Student: This site mixes greasy side chains with charged and polar ones, spread over helices and loops. How does a nanobody cover the first kind without stranding the second away from water?

The target is a MerR regulatory family protein from Bacillota: MKQYKPKEFSEMLNVSVKTLQRWDNHGVLPAYRNPKGRRYYTEEQYKEYMSIQEENKVGEVVIQIQVRKMI

The starting nanobody is: EVQLLESGGGLVQPGGSLRLSCAASGFTSSLYLDSWVRQAPGKGPEWVSGILAISGRIYYADSVKGRFTISRDNSKNTLYLQMNSLRAEDTAVYYCARFSVIGDDWIVLYRGQGTLVTVSS

Predicted complex (target, then binder):
Amino acid sequence: MKQYKPKEFSEMLNVSVKTLQRWDNHGVLPAYRNPKGRRYYTEEQYKEYMSIQEENKVGEVVIQIQVRKMI
Amino acid sequence: EVQLLESGGGLVQPGGSLRLSCAASGFTSSLYLDSWVRQAPGKGPEWVSGILAISGRIYYADSVKGRFTISRDNSKNTLYLQMNSLRAEDTAVYYCARFSVIGDDWIVLYRGQGTLVTVSS
Repeated sequence: MKQYKPKEFSEMLNVSVKTLQRWDNHGVLPAYRNPKGRRYYTEEQYKEYMSIQEENKVGEVVIQIQVRKMI
Repeated sequence: EVQLLESGGGLVQPGGSLRLSCAASGFTSSLYLDSWVRQAPGKGPEWVSGILAISGRIYYADSVKGRFTISRDNSKNTLYLQMNSLRAEDTAVYYCARFSVIGDDWIVLYRGQGTLVTVSS
């Protein structure tokens, strides 16, 4: 079972560490905590995120922009 | 495979109320924003409201804030939209939709076939 630190995971997903923190805080993609209390992410979270991008077939830009402005 | 089915649309007078339902099947909840989107005749789609699957945090478009209430019954796997103080400009086909995040963007993955709401005297 492969685990990733926030910087590693952010690079794999091509997002900032700040974005990962915002996602954790909002519950969009919650981080796990190790025994020392540090955030980590799993290979399964990576696979789940990547599978969603592969299934993206709908490009309704207007509503996507509206959601982006709020969340 | 995810399937979304809207119901509850109809004809209502201005000032009236209507409750929409969206039954979901064949899916697992994870990284989704469960949402209502509407499209008025001859106009582009408009995102109305959403609820994050994991946190339960709720968001509304300014155009409906204070008049519409989104909710979800996890035991029935059903999303609701309570619409009060309806106006003619609320006339639209209403869709439930699932967005997911890709980078800094939210992308619609699934959308139902829609239910028509007509607000007219």

Tutor: We can compare variants, each made from the parent, the best design so far. Every structure and binding effect here is computed, not measured. Numbering is sequential along each chain, with no antibody scheme.

Student: Is binding impaired by L31G with R57Y?

Tutor: Yes, it is predicted to be impaired. In the parent, CDR1's Leu31 rests against target Leu29, Glu48 and Ile52, and CDR2's Arg57 against target His26. Glycine cannot supply that packing, but the variant has no reliable pose, and either change could be responsible.

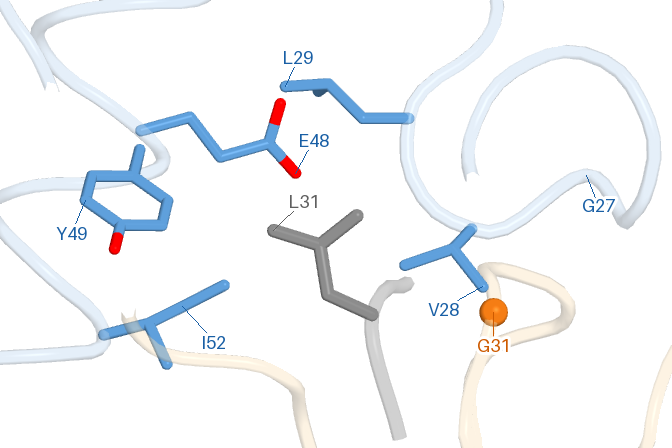
L31G near target Leu29, Glu48 and Ile52, with the old side chain gray, the new orange and target residues blue. These views use one predicted model apiece and draw its polar contacts as dashes; some don't hold up in repeat predictions, and the text doesn't count them.

Student: Does the L33V, R57H, D105Q variant represent an improvement?

Tutor: No, a predicted regression. Binder Leu33 touches target Val67 and Ile71, Arg57 meets target His26, and CDR3's Asp105 forms a salt bridge with target Arg68. Valine has less reach and glutamine no charge, though the new contacts are too uncertain to read.

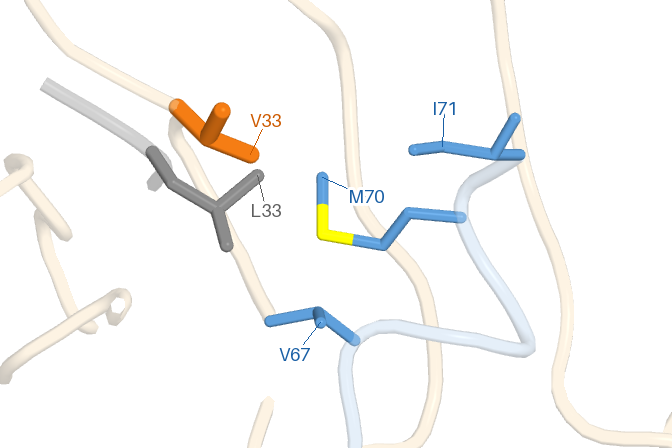
L33V beside target Val67, Met70 and Ile71.

Student: Do I102H and I107N reduce affinity?

Tutor: Yes, they reduce the computed affinity. In the parent's CDR3, Ile102 lies against target Gln53 and Asn56, while Ile107 only grazes Asn56 and Gln64. Both become more polar, which may unsettle the loop, but no dependable pose shows how.

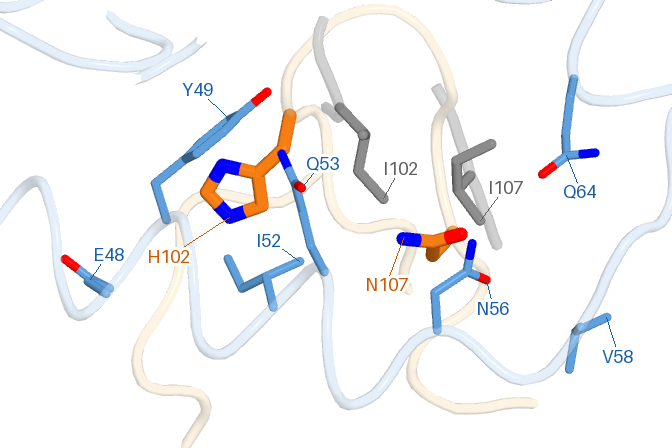
I102H and I107N laid onto the parent's pose, near target Gln53, Asn56 and Gln64.

Student: Is binding impaired by S30K and V101S?

Tutor: Yes, in the prediction. Binder Ser30 hardly reaches the target, whereas Val101 meets its Trp23 and Val28. Serine would plausibly suit that hydrophobic patch poorly, though the variant's placement is unresolved and the lysine may contribute.

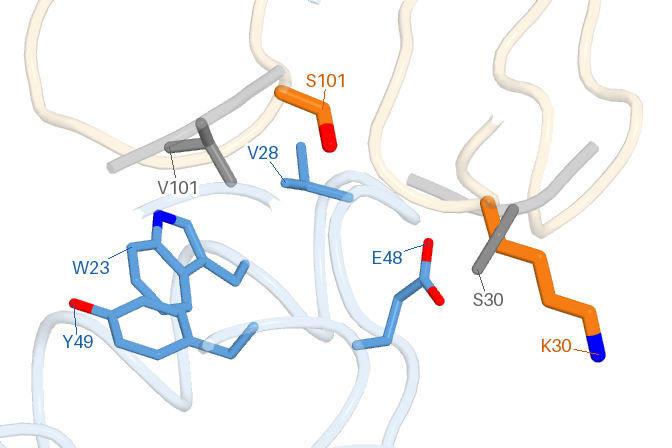
V101S and S30K with target Trp23, Val28 and Glu48.

Student: Is I54V with I107G and L109F an improvement?

Tutor: No, modelled binding regresses. Binder Ile54 contacts target Pro30, and Leu109 contacts target Asn56, which Ile107 only brushes. Glycine could loosen CDR3 and phenylalanine crowd it, but without a trustworthy pose those are guesses.

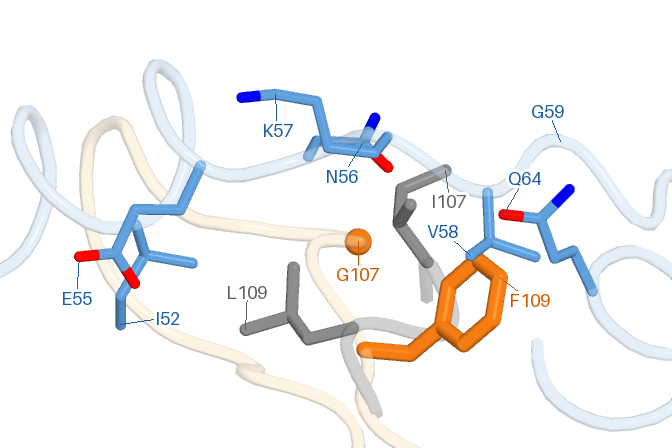
L109F and I107G laid onto the parent's pose, near target Glu55, Asn56 and Gln64.

Student: Do L31V and V108R lower affinity?

Tutor: Yes, they are expected to. Binder Leu31 gets shorter where it meets target Leu29, Glu48 and Ile52. Binder Val108 touches target Glu60 and bonds through its backbone to Gln64. Arginine near glutamate sounds attractive, yet no credible complex emerges to support that pairing.

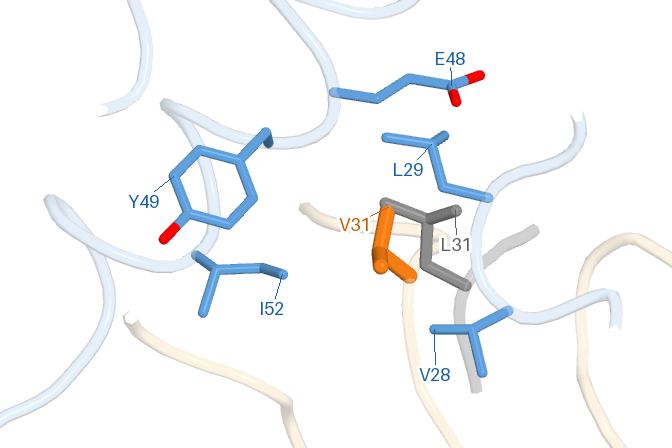
L31V among target Leu29, Glu48 and Ile52.

Student: Is binding impaired by D104S and D105S?

Tutor: Yes, predicted binding suffers. Binder Asp104 hydrogen-bonds to target Thr19 and pairs with Arg22, while Asp105 pairs with target Arg68. The new arrangement is uncertain, but serines cannot form either salt bridge, a likely cost.

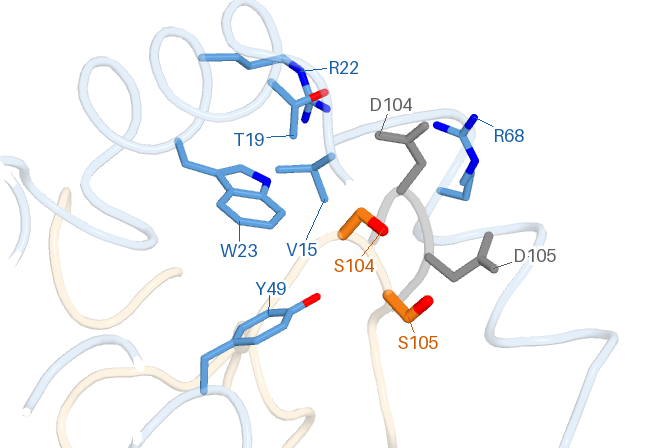
D104S and D105S laid onto the parent's pose, near target Thr19, Arg22 and Arg68.

Student: Does D104S with D105P and I107F improve binding?

Tutor: No, it is a computed regression. The same binder charges disappear opposite target Arg22 and Arg68, proline restricts the backbone, and a ring replaces the lightly engaged Ile107. With no settled pose, contacts cannot explain more.

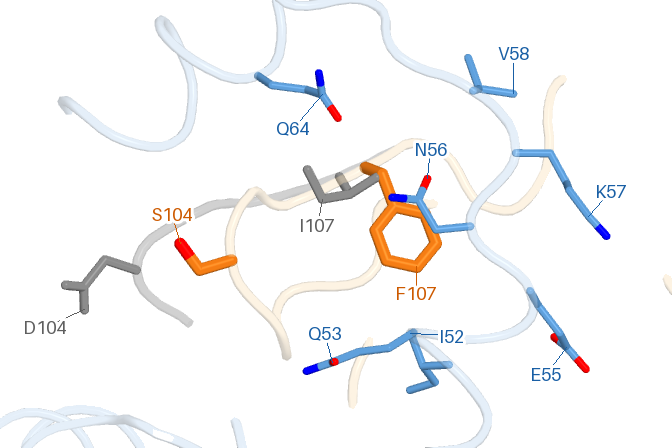
D104S and I107F laid onto the parent's pose, with target Gln53, Asn56 and Gln64.

Student: Do V101P, I102F and W106F reduce affinity?

Tutor: No, they raise predicted affinity greatly, and this variant replaces the starting design as parent. Binder Val101 touches target Trp23 and Val28; Pro101 keeps Trp23, reaches Ile52 and makes backbone hydrogen bonds to Gln53 and Asn56. Binder Phe102 keeps target Asn56 but drops Gln53, and Phe106 covers target Val28, Val67 and Ile71 as tryptophan does. Proline may hold CDR3 in a shape that suits the helix, but this round isolates none of the changes.

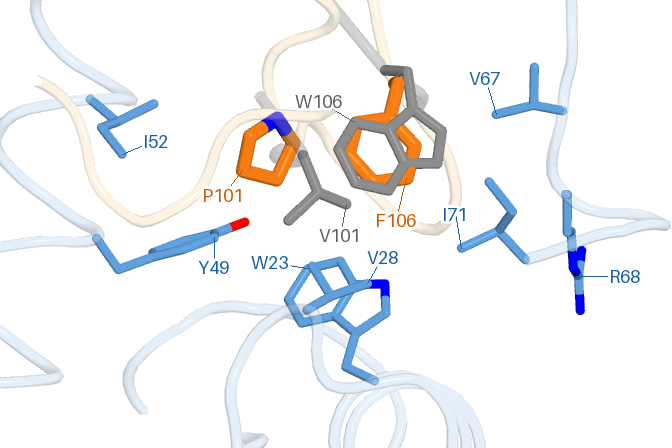
V101P and W106F with target Trp23, Val28, Ile52, Val67 and Ile71.

Student: Is binding impaired by F106W and V108A?

Tutor: Yes, the model has it impaired. Binder Trp106 keeps phenylalanine's partners and adds a backbone bond to target Ile65. Ala108 retains valine's backbone bond to target Val62, trading packing against Ile63 for another such bond. Binder Pro45 also loses Ile63. Lost packing may outweigh the added bonds, though the contacts are inconclusive.

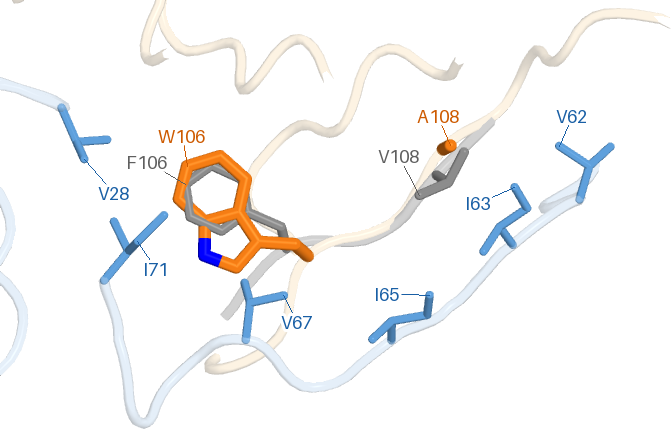
F106W and V108A with target Val28, Val62, Ile63, Ile65 and Val67.

Student: Does the I54L, D105Y, V108A variant represent an improvement?

Tutor: No, a predicted regression. Binder Leu54 still meets target Pro30, and Ala108 makes the same trade. In this parent, Asp105 lies against target Gln66 and Arg68 and hydrogen-bonds to the backbone of Val67 and Arg68. Tyrosine instead lies along target Gln64 to Gln66 without those bonds, which may be part of the cost.

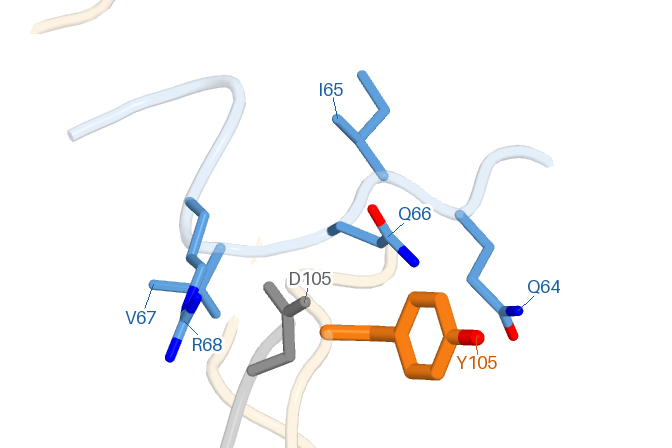
D105Y beside the target stretch from Gln64 to Arg68.

Student: Do F99E, D105Y and L109N reduce affinity?

Tutor: Yes, computed affinity falls sharply. Binder Phe99 covers target Ile65 and Val67, whereas glutamate, ill suited to hydrocarbon, finds no stable partner. Tyr105 again lacks aspartate's hydrogen bonds. Binder Leu109 spreads across target Glu55, Asn56 and Gly59 to Val61, while asparagine just bonds to Asn56. The losses probably add up.

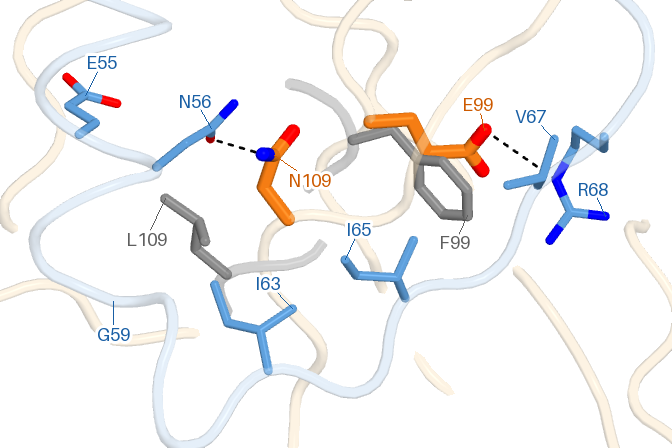
L109N and F99E with target Glu55, Asn56, Ile65 and Val67.

Student: Is binding impaired by L31Y and R57Q?

Tutor: Not at all; it is predicted to be enhanced, and both changes join the parent. Binder Tyr31 keeps leucine's partners, target Leu29, Glu48, Tyr49 and Ile52. Gln57 gives up arginine's bond to the backbone of target Asn25 and only skims His26. Elsewhere, binder Pro101 gains target Tyr49. The larger ring may fill its site better, but the contacts don't establish which change helps.

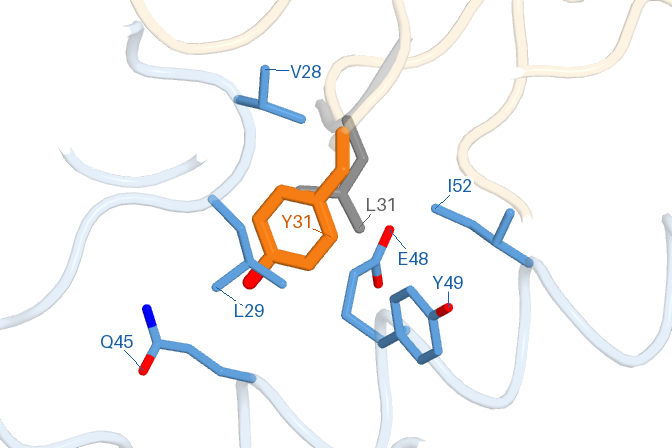
L31Y among target Leu29, Glu48, Tyr49 and Ile52.

Student: Is S30I with F106L an improvement?

Tutor: No, a large regression in modelled binding. Binder Ser30 hydrogen-bonds to target Glu48; isoleucine has no hydroxyl and makes no lasting contact. Binder Phe106 spans target Val28 and Val67, whereas leucine reaches only Val67. A ring may be needed to link those two loops.

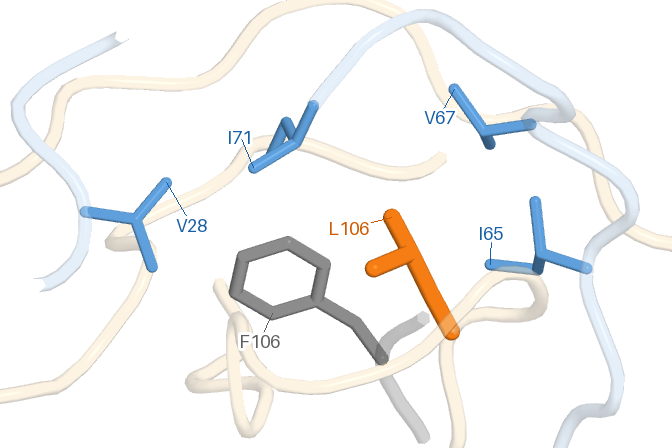
F106L with target Val28, Ile65, Val67 and Ile71.

Student: Do S100N and V108L lower affinity?

Tutor: Yes, they lower predicted affinity. Binder Asn100 keeps serine's bond to target Asn56 and adds Gln53 and Ile52 as partners. But Leu108, though still against target Ile63, loses valine's backbone pairing with Val62. The binder shifts, and its Tyr31 leaves target Tyr49 and Ile52, so local gains seem to cost fit elsewhere.

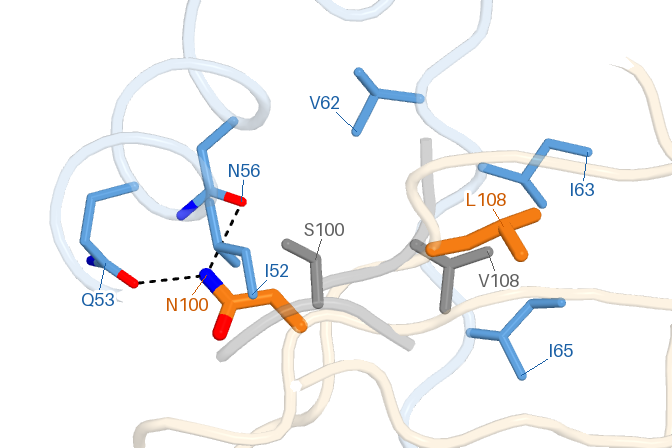
V108L and S100N with target Gln53, Asn56, Val62 and Ile63.

Student: Is binding impaired by S29N, Y32H and L33G?

Tutor: Yes, severely, by the prediction. Binder Ser29 scarcely meets target Glu48, and asparagine gains a contact with Ile52. However, Tyr32 rests on target Ile52 and bonds to Glu55, Leu33 touches target Ile71, and neither replacement holds a contact. The smaller residues probably fall short.

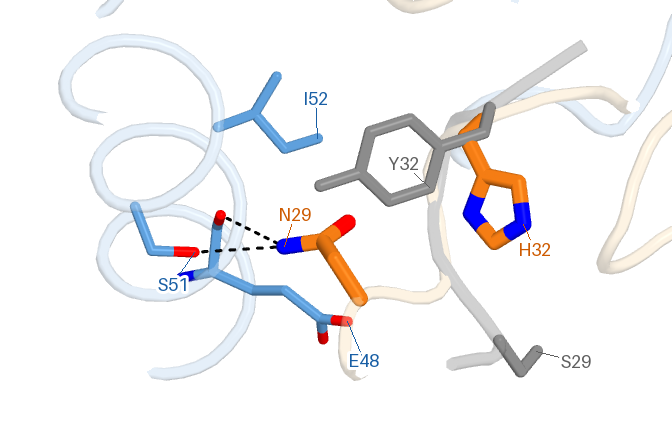
S29N and Y32H, with the parent laid onto the new pose, near target Glu48, Ser51 and Ile52.

Student: Does Y59N with G103Y improve binding?

Tutor: No, it is a steep computed regression. Binder Tyr59 touches target His26 and Ile71 and bonds to the His26 backbone; asparagine meets only Met70. Binder Gly103 sits lightly by target Thr19, Trp23 and Tyr49, while tyrosine bonds to Gln53 and Asn56 in a shifted pose. Binder Tyr31 again loses target Tyr49 and Ile52. Either the added bulk or the lost anchor could drive that movement.

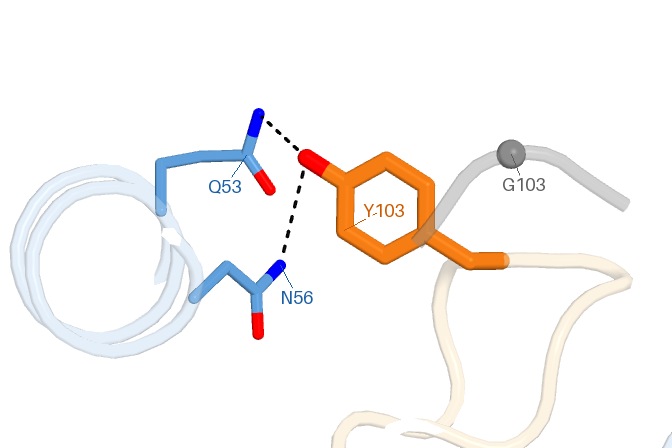
G103Y, with the parent laid onto the new pose, near target Gln53 and Asn56.

Student: Do Y31I and D105Y reduce affinity?

Tutor: Yes, expected affinity drops greatly. Binder Ile31 keeps tyrosine's partners, so the contacts reveal little there. Tyr105 bonds to target Gln66 but forfeits aspartate's bonds to the Val67 and Arg68 backbone, and binder Trp47 loses target Val67 and Ile71. Every round containing D105Y fares worse, though it never appears alone.

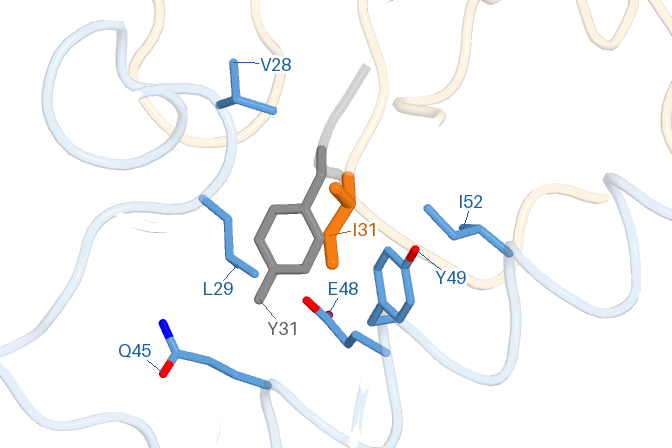
Y31I among target Leu29, Glu48, Tyr49 and Ile52.

Student: Which design comes out best overall?

Tutor: The one carrying V101P, I102F, W106F, L31Y and R57Q. It is predicted to bind far better than the start, with a confidently modelled interface.

Its sequence is: EVQLLESGGGLVQPGGSLRLSCAASGFTSSYYLDSWVRQAPGKGPEWVSGILAISGQIYYADSVKGRFTISRDNSKNTLYLQMNSLRAEDTAVYYCARFSPFGDDFIVLYRGQGTLVTVSS

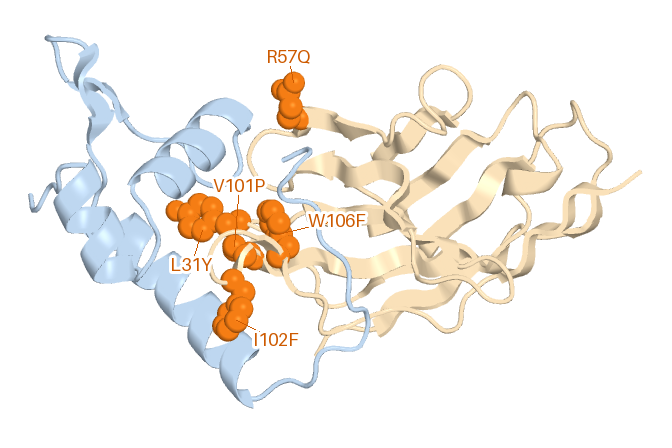
The final complex, target pale blue and binder pale orange, with side chains that differ from the start as orange spheres.

Student: So what does this target want from a binder?

Tutor: The predictions favor rings over its hydrophobic patches. Binder Tyr31, Tyr32 and Pro101 gather around target Ile52. Binder Trp47 and Phe99 cover target Ile65 and Val67, Phe106 links target Val28 to Val67, and Tyr59 links target His26 to Ile71.

Around these, they favor compact polar side chains: binder Ser30 for target Glu48, Ser100 for target Asn56, and Asp104 and Asp105 for target Arg68 and the neighboring backbone. They also favor valine at binder position 108, whose backbone pairs with target Val62, and leucine beside it at 109.

They disfavor variants that trim the hydrophobic anchors, put charge at binder position 99, remove the aspartates, or add bulk at 100, 103 or 108. Those changes all come in combinations, so each individual preference is an inference, but a new hydrogen bond repeatedly fails to rescue a variant that gives up established packing.